# Fitting a nanobody to a charged strand edge

A protein strand with an open edge offers backbone hydrogen bonds, but only to a partner that lines up precisely. On this target, an Lrp/AsnC family transcriptional regulator from Chloroflexota, the strand carries arginines and lies beside a helix with both greasy and acidic side chains, so a binder must reconcile geometry with charge. All structures and outcomes here were computed, with no experimental backing.

Target sequence: MINAYLLIDAEPARLQDLVEELADMKLDHTVVKSVHAVAGQFNLIAYVEAPSVPELGECVTQGIAEAVGIRRIETNIVIW

Starting nanobody: QVQLVETGGGLVQAGGSLRLSCAASGNIFGISEMGWYRQAPGKQRELVAAINSRGSTAYADSVQGRFTISRDNAKNAVYLQMNSLTPEDTAVYFCNAAELVVGGSIDAPDYWGQGTQVTVSS

Here is the predicted structure of the unmutated complex.
């Protein structure tokens, strides 16, 4: 299993809804373990788990990125 | 570069309707979401409605049920149907188009129209 932090810049008016939408997102092979609104250059952080790098990419491009208000996603894969 | 051309603003009586249009032209292939923001005198600009390239929508609570955003995929254009207008809807309405950046780039450009005035008289 691969763990990753998704650092997200999203439309501020959408943050409360996005925390709930992303946390409740139903993906076949990927688990969204936590989502928090944060202060800083990014305003959402999601912690996700996927079986492989391709499946992580699918979560990002076909799951997270489909929510309205998502502007930027940086993926930081946990290596230790 | 992306150019946004807005039409449809004007003066309308309370309870009335207006339809705003925004068409994007230029290098539009990176655009993932379009929408409308508004700014009333003395207030911060606020999101009104947005629609992404897959048709998913979001609305501000204050307009939910009264406003409808839609898109024409062939023209890369969006429309805002505004019904049951009240004086509180009076503002300059701005079209926005945004790119989505995935995979580590930090500069996600967005583009703004010049704005169109909507005035709702009591």
């Amino acid at each position: 299993m691969i763990n990753a932090y998704l650092l997200i810049d999203a439309e501020p008016a959408r943050l409360q809804d996005l925390v709930e939408e992303l946390a409740d997102m139903k993906l076949d092979h990927t688990v969204v373990k936590s989502v928090h609104a944060v202060a800083g250059q990014f305003n959402l952080i999601a912690y996700v788990e996927a079986p492989s790098v391709p499946e992580l990419g699918e979560c990002v491009t076909q799951g997270i990125a489909e929510a309205v208000g998502i502007r930027r996603i940086e993926t930081n894969i946990v290596i230790w | 570069q992306v150019q946004l051309v807005e039409t449809g603003g004007g003066l309308v009586q309370a309870g009335g309707s207006l339809r705003l249009s925004c068409a994007a032209s230029g290098n539009i292939f990176g655009i993932s979401e379009m929408g409308w923001y508004r700014q009333a005198p003395g207030k911060q600009r606020e999101l009104v409605a947005a629609i992404n390239s897959r048709g998913s929508t979001a609305y501000a609570d204050s307009v939910q049920g009264r406003f409808t955003i839609s898109r024409d995929n062939a023209k890369n254009a969006v429309y805002l149907q505004m019904n049951s207008l009240t004086p509180e809807d009076t503002a300059v309405y701005f079209c926005n188009a945004a790119e989505l950046v995935v995979g580590g780039s930090i500069d996600a450009p967005d583009y703004w129209g010049q704005g169109t005035q909507v005035t709702v008289s009591s």

Residues are numbered sequentially along each chain, not by an antibody scheme, and belong to the binder unless marked as the target's.

Initially, CDR3 residues Val101 and Gly103 paired with the target's strand backbone at Arg71 and Ile73. Glu33 in CDR1 formed a salt bridge with target Arg71, and Arg54 in CDR2 with target Glu66 on the helix.

## The strand edge and neighboring helix

The first step combined Arg54 to Phe, Ser56 to Tyr, Val101 to Phe and Ser105 to Gly, with no predicted effect on binding. Both CDR2 aromatics rested against target Glu66, although the salt bridge was gone. Phe101 and Gly105 kept their hydrogen bonds, which belong to the backbone and need no particular side chain. The starting design remained the running best.

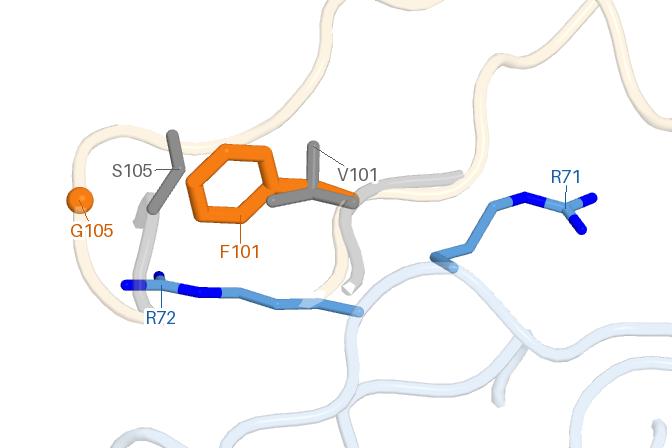
Val101 to Phe and Ser105 to Gly near target Arg71 and Arg72, with old side chains gray, new ones orange and target residues blue. The close-ups each come from a single predicted structure, whose polar contacts are dashed; the description keeps to bonds found in a majority of the models.

Introducing Arg54 to Lys, Leu100 to Met, Ser105 to Tyr and Ala108 to Gly lowered predicted binding. Lysine and methionine preserved their predecessors' contacts. However, Tyr105 lost the backbone hydrogen bond to target Arg72, and Val101 and Ile106 slipped off that arginine, suggesting a less settled loop.

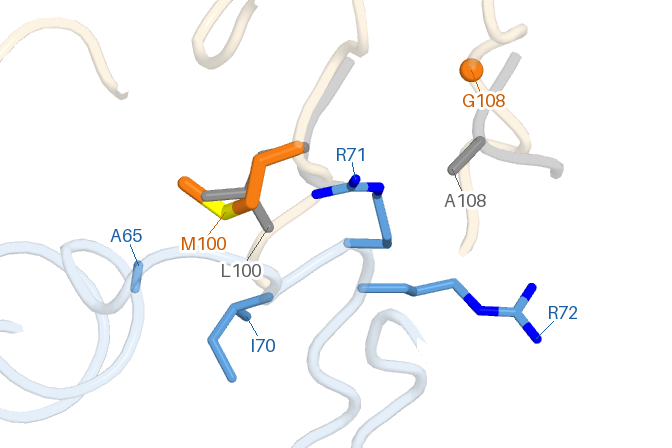
Leu100 to Met and Ala108 to Gly beside target Ala65, Ile70, Arg71 and Arg72.

A variant with Ala98, Glu99 and Leu100 each changed to Ser, plus Ile106 to Val, was modelled to bind less tightly than the running best. Leu100 had covered target Ala65, Ile70 and Arg71, whereas serine reached only the arginine. Val106 also drew back from target Arg72. Lost hydrophobic contact was a plausible cost.

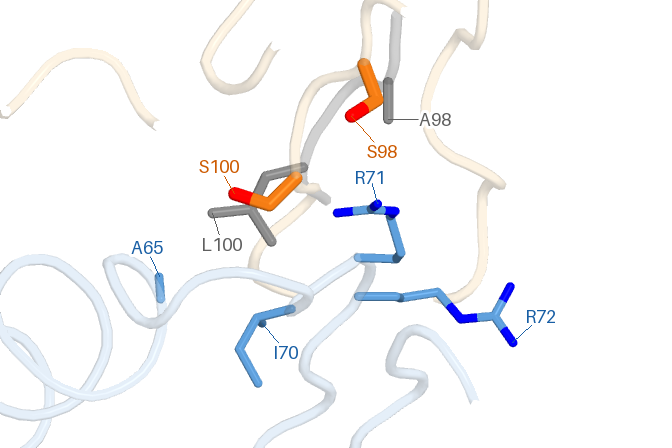
Leu100 to Ser and Ala98 to Ser near target Ala65, Ile70, Arg71 and Arg72.

Next came Asn52 to Gly, Val102 to Ala and Gly104 to Ser, and predicted binding worsened sharply. Asn52 in CDR2 had hydrogen-bonded to the backbone of target Glu66, while the other two only grazed the target. The variant could not be placed reliably, leaving the cause unresolved.

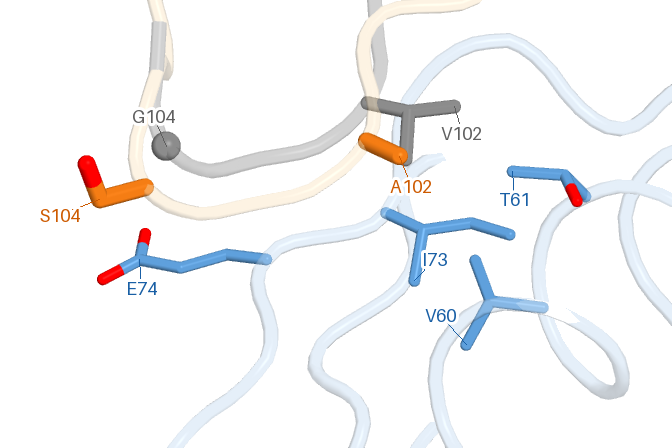
Val102 to Ala and Gly104 to Ser with target Val60, Thr61, Ile73 and Glu74.

Upon changing Gly103 to Val alone, the complex was predicted to form less readily. The backbone hydrogen bond to target Ile73 disappeared. Valine branches close to its backbone and may have crowded the pairing at this spot.

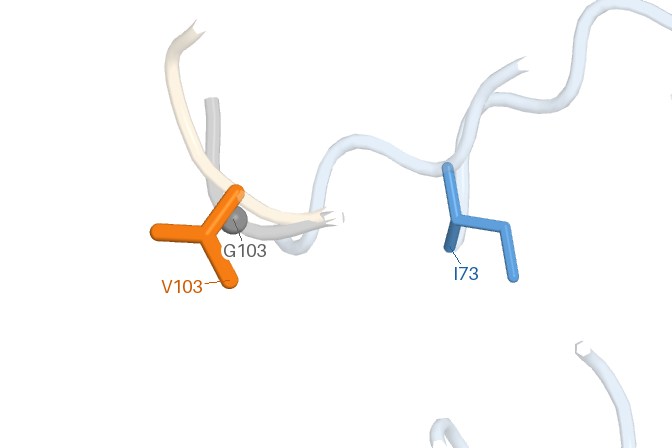
Gly103 to Val beside target Ile73.

With Leu100 to Gly, Gly103 to Lys, Ile106 to Val and Ala108 to Asp present, the binder's computed hold loosened. Val101 moved onto target Ala65 and Ile70, which leucine had covered, and lost its backbone bond to target Arg71. Lys103 did not pair with target Ile73. The loop seemed to have traded strand alignment for filling the vacancy.

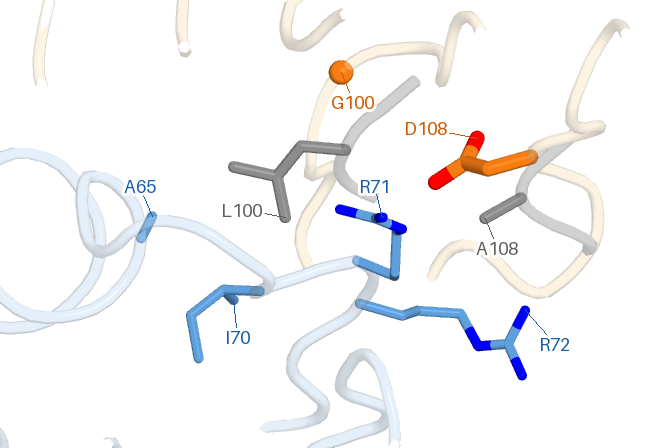
Leu100 to Gly and Ala108 to Asp near target Ala65, Ile70, Arg71 and Arg72.

## The arginines and the acidic helix end

The predicted effect of Ile106 to Gly was favorable, and this variant became the running best. Position 106 largely withdrew from target Arg72 and Ser105 lost its hydrogen bond there, while Ala108 settled against target Arg71. These contacts hardly explain the gain, though glycine may have let the loop relax.

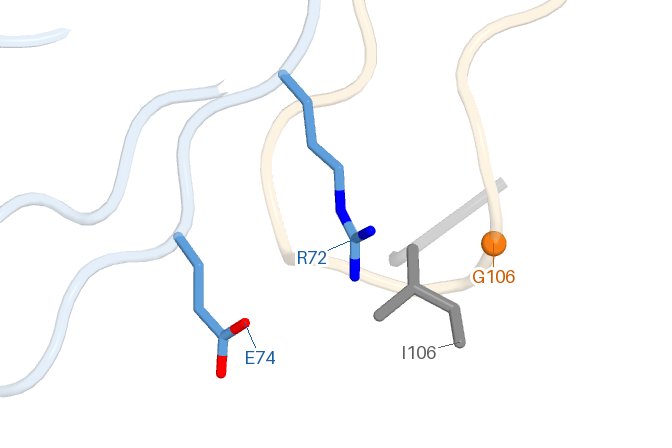
Ile106 to Gly near target Arg72 and Glu74.

Introducing Glu33 to Asp, Ser56 to Tyr and Ala98 to Ile reduced predicted binding. The shorter Asp33 kept the hydrogen bond to the backbone of target Gly69 but lost contact with target Val68 and the bridge to target Arg71. Ile98 still touched that arginine, and CDR2 shifted toward target Ala65.

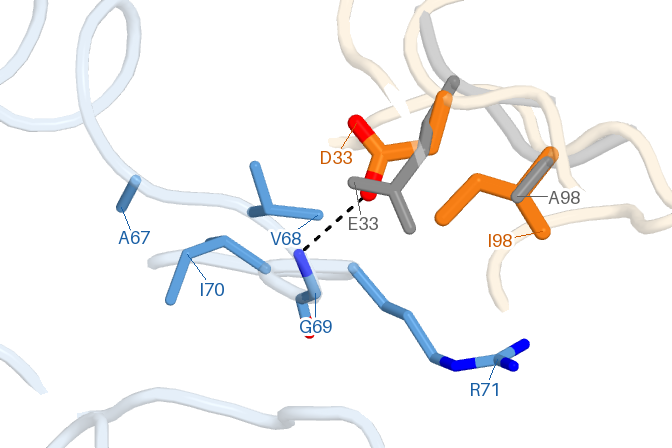
Glu33 to Asp and Ala98 to Ile with target Val68, Gly69 and Arg71.

The variant combining Arg54 to Lys, Ser56 to Arg and Val102 to Ile was modelled to bind more tightly and became the running best. Lys54 and Arg56 both formed salt bridges with target Glu66, and the larger Ile102 nestled against target Val60, which valine had only brushed. Charge pairing, hydrophobic contact or both could have contributed.

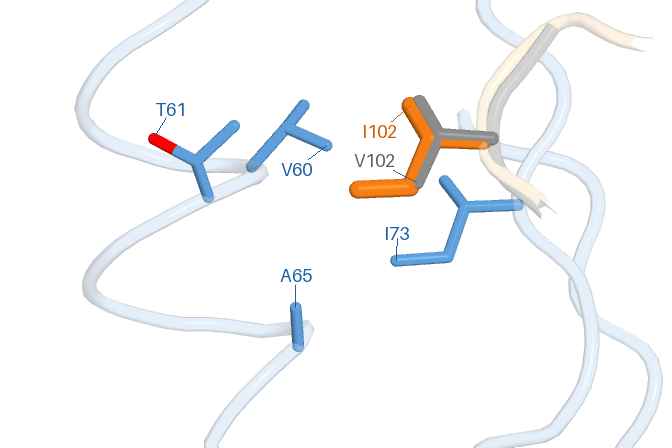
Val102 to Ile near target Val60, Thr61, Ala65 and Ile73.

The next step brought Ile28 to Thr, Ser32 to Asn, Gly103 to Asp and Ser105 to Pro. Predicted binding improved, and all were carried forward. Asp103 retained the pairing with target Ile73 and added hydrogen bonds to the backbone and side chain of target Thr75, an acceptor role that suits a carboxylate. Pro105 stood clear of the target, but Gly106 and Asp107 now engaged target Arg72. The CDR1 substitutions made little or no contact. Asp103 offered the clearest explanation, although it was not isolated.

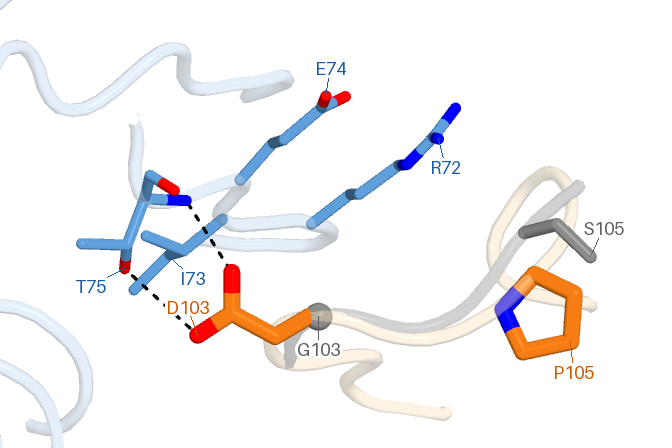
Gly103 to Asp and Ser105 to Pro along target Arg72, Ile73, Glu74 and Thr75.

Upon substituting Glu33 to Asp, Arg56 to Phe and Asn96 to Asp, the modelled complex formed less readily. Both aspartates bridged to target Arg71, but Asp33 left target Val68, Phe56 gave up the bridge to target Glu66, and Val101 and Gly106 let go of target Arg72. Extra charge pairing apparently did not compensate.

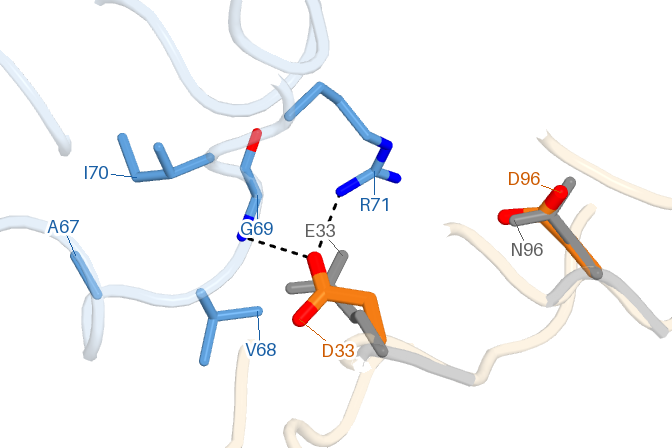
Glu33 to Asp and Asn96 to Asp near target Val68, Gly69 and Arg71.

With Glu33 to Tyr, Lys54 to Arg, Val101 to Tyr and Gly104 to Trp in place, the predicted hold slackened. Tyr33 lay against target Val68, Gly69 and Arg71 without glutamate's hydrogen bond or salt bridge, and other residues took up polar contacts with that arginine. Arg54 bridged to target Glu66, Tyr101 kept the strand pairing, and Trp104 added little. Losing Glu33 may have been the main cost.

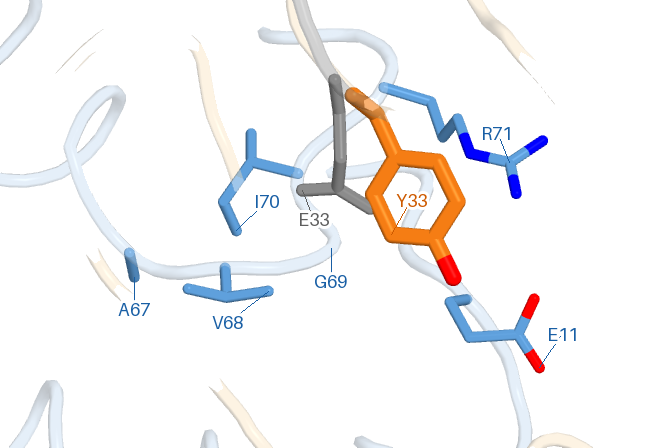
Glu33 to Tyr beside target Val68, Gly69 and Arg71.

## CDR3 and its flanking contacts

The computed effect of Asn32 to Val, Ala50 to Tyr and Asp103 to Lys was strongly unfavorable. No dependable binding arrangement emerged. Lysine cannot accept hydrogen bonds through its side chain as aspartate can, and tyrosine might have crowded target Val68 under CDR2, but both ideas remained conjecture.

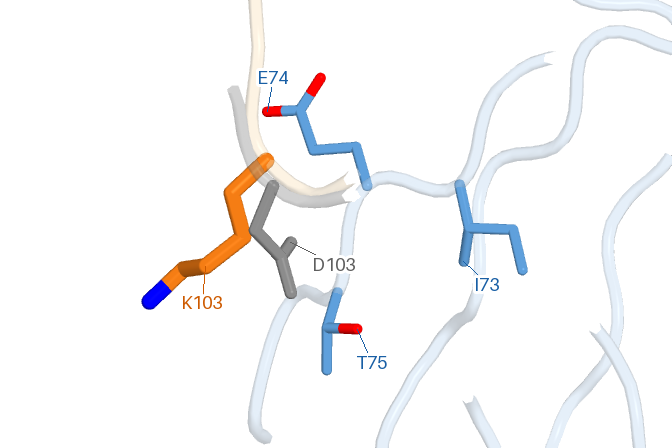
Asp103 to Lys with target Ile73, Glu74 and Thr75.

Introducing Glu99 to Leu, Leu100 to Gly and Ile102 to Thr greatly lowered predicted binding. Leu99 made no lasting contact, and Val101 again moved into leucine's place. Val101 and Asp103 lost their strand pairing, while Thr102 left target Val60 and bonded to the backbone of target Ile73. This shift suggested that a large side chain at position 100 keeps the loop in register.

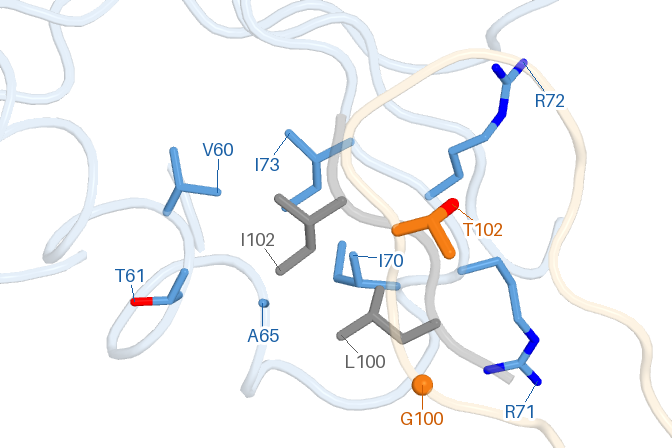
Ile102 to Thr and Leu100 to Gly near target Val60, Ile70, Arg71 and Ile73.

The variant with Arg56 to Tyr, Thr57 to Asn and Leu100 to Ile was modelled to bind about as tightly as the running best, which was retained. Ile100 covered target Ala65, Ile70 and Arg71, consistent with a need for hydrophobic bulk. Tyr56 leaned on target Glu66 in place of the salt bridge, Asn57 stayed peripheral, and Ile102 lost its contact with target Val60.

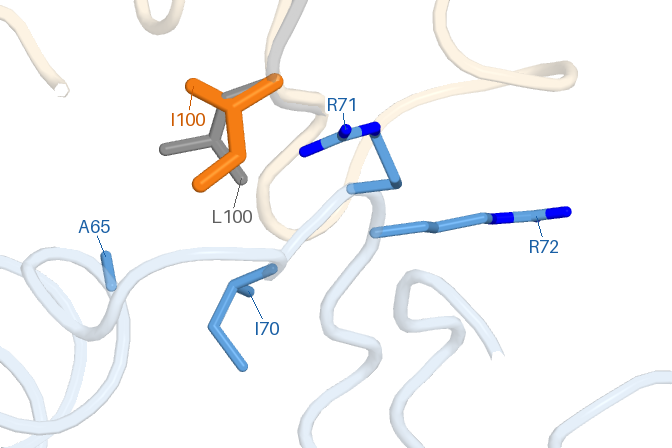
Leu100 to Ile against target Ala65, Ile70, Arg71 and Arg72.

For Asp103 to Glu, predicted binding held, and the running best stood. The longer acid kept the hydrogen bonds to target Ile73 and Thr75 and also touched target Glu74, so either length appeared to serve.

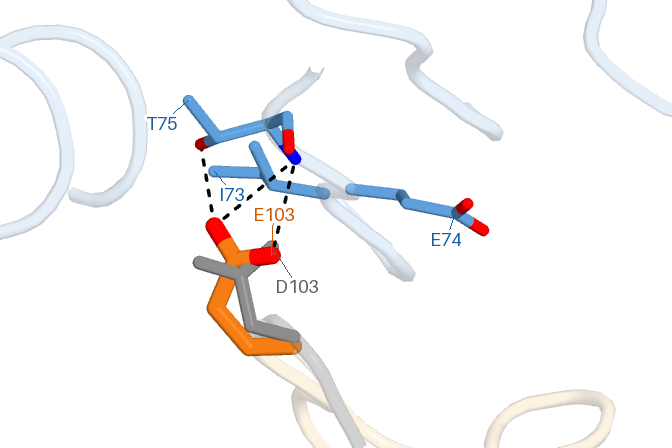
Asp103 to Glu along target Ile73, Glu74 and Thr75.

Upon changing Asp107 to Glu, the complex was predicted to form about as readily, and aspartate was kept. The salt bridge to target Arg72 vanished, suggesting that it had contributed little.

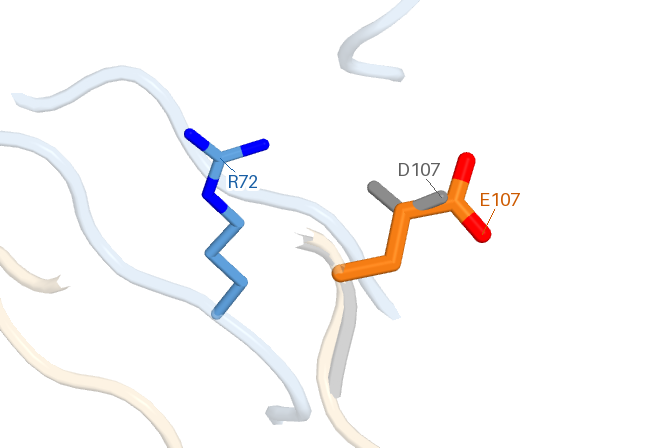
Asp107 to Glu near target Arg72.

With Arg56 to Lys, the computed hold remained much the same, and arginine stayed. Lysine only skimmed target Glu66 and Val68, so this salt bridge also seemed dispensable.

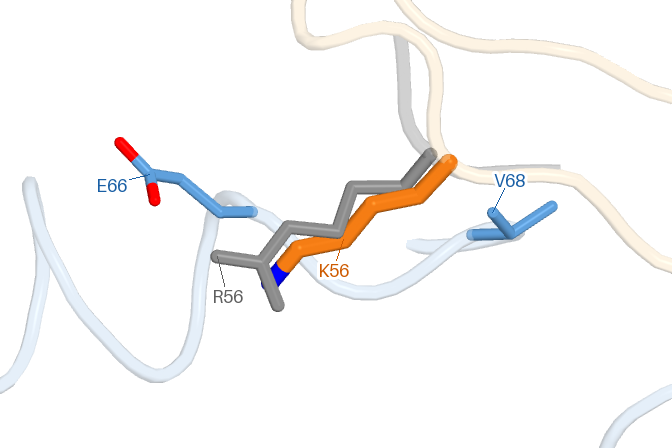
Arg56 to Lys near target Glu66 and Val68.

## The complete interface

The best design overall came from the tenth step. It carried Thr28, Asn32, Lys54, Arg56, Ile102, Asp103, Pro105 and Gly106, and was predicted to bind far better than the start, with a confidently modelled interface.

Final nanobody: QVQLVETGGGLVQAGGSLRLSCAASGNTFGINEMGWYRQAPGKQRELVAAINSKGRTAYADSVQGRFTISRDNAKNAVYLQMNSLTPEDTAVYFCNAAELVIDGPGDAPDYWGQGTQVTVSS

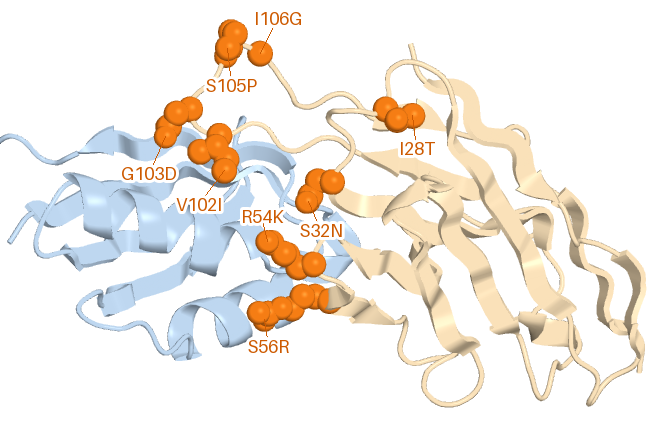
The final complex, with the target pale blue, the binder pale orange and side chains that differ from the start as orange spheres.

The predictions favored backbone pairing from binder positions 101 and 103 to target Arg71 and Ile73, supported by a large hydrophobic side chain at 100, either leucine or isoleucine. They favored Asp or Glu at 103 to reach target Thr75, glycine over isoleucine at 106, and Glu33 spanning target Val68, Gly69 and Arg71. Ile102 against target Val60 and basic residues near target Glu66 arrived together in a predicted gain, though the individual salt bridges from positions 56 and 107 looked optional. Framework residues Tyr37, Leu47 and neighboring Ala58 met target Glu11, Ala13 and Arg14 and were never varied.

The predictions disfavored valine at 103 and, in combinations only, lysine at 103, glycine or serine at 100, and aspartate or tyrosine at 33. Every variant seen to lose part of the original strand pairing had weaker predicted binding.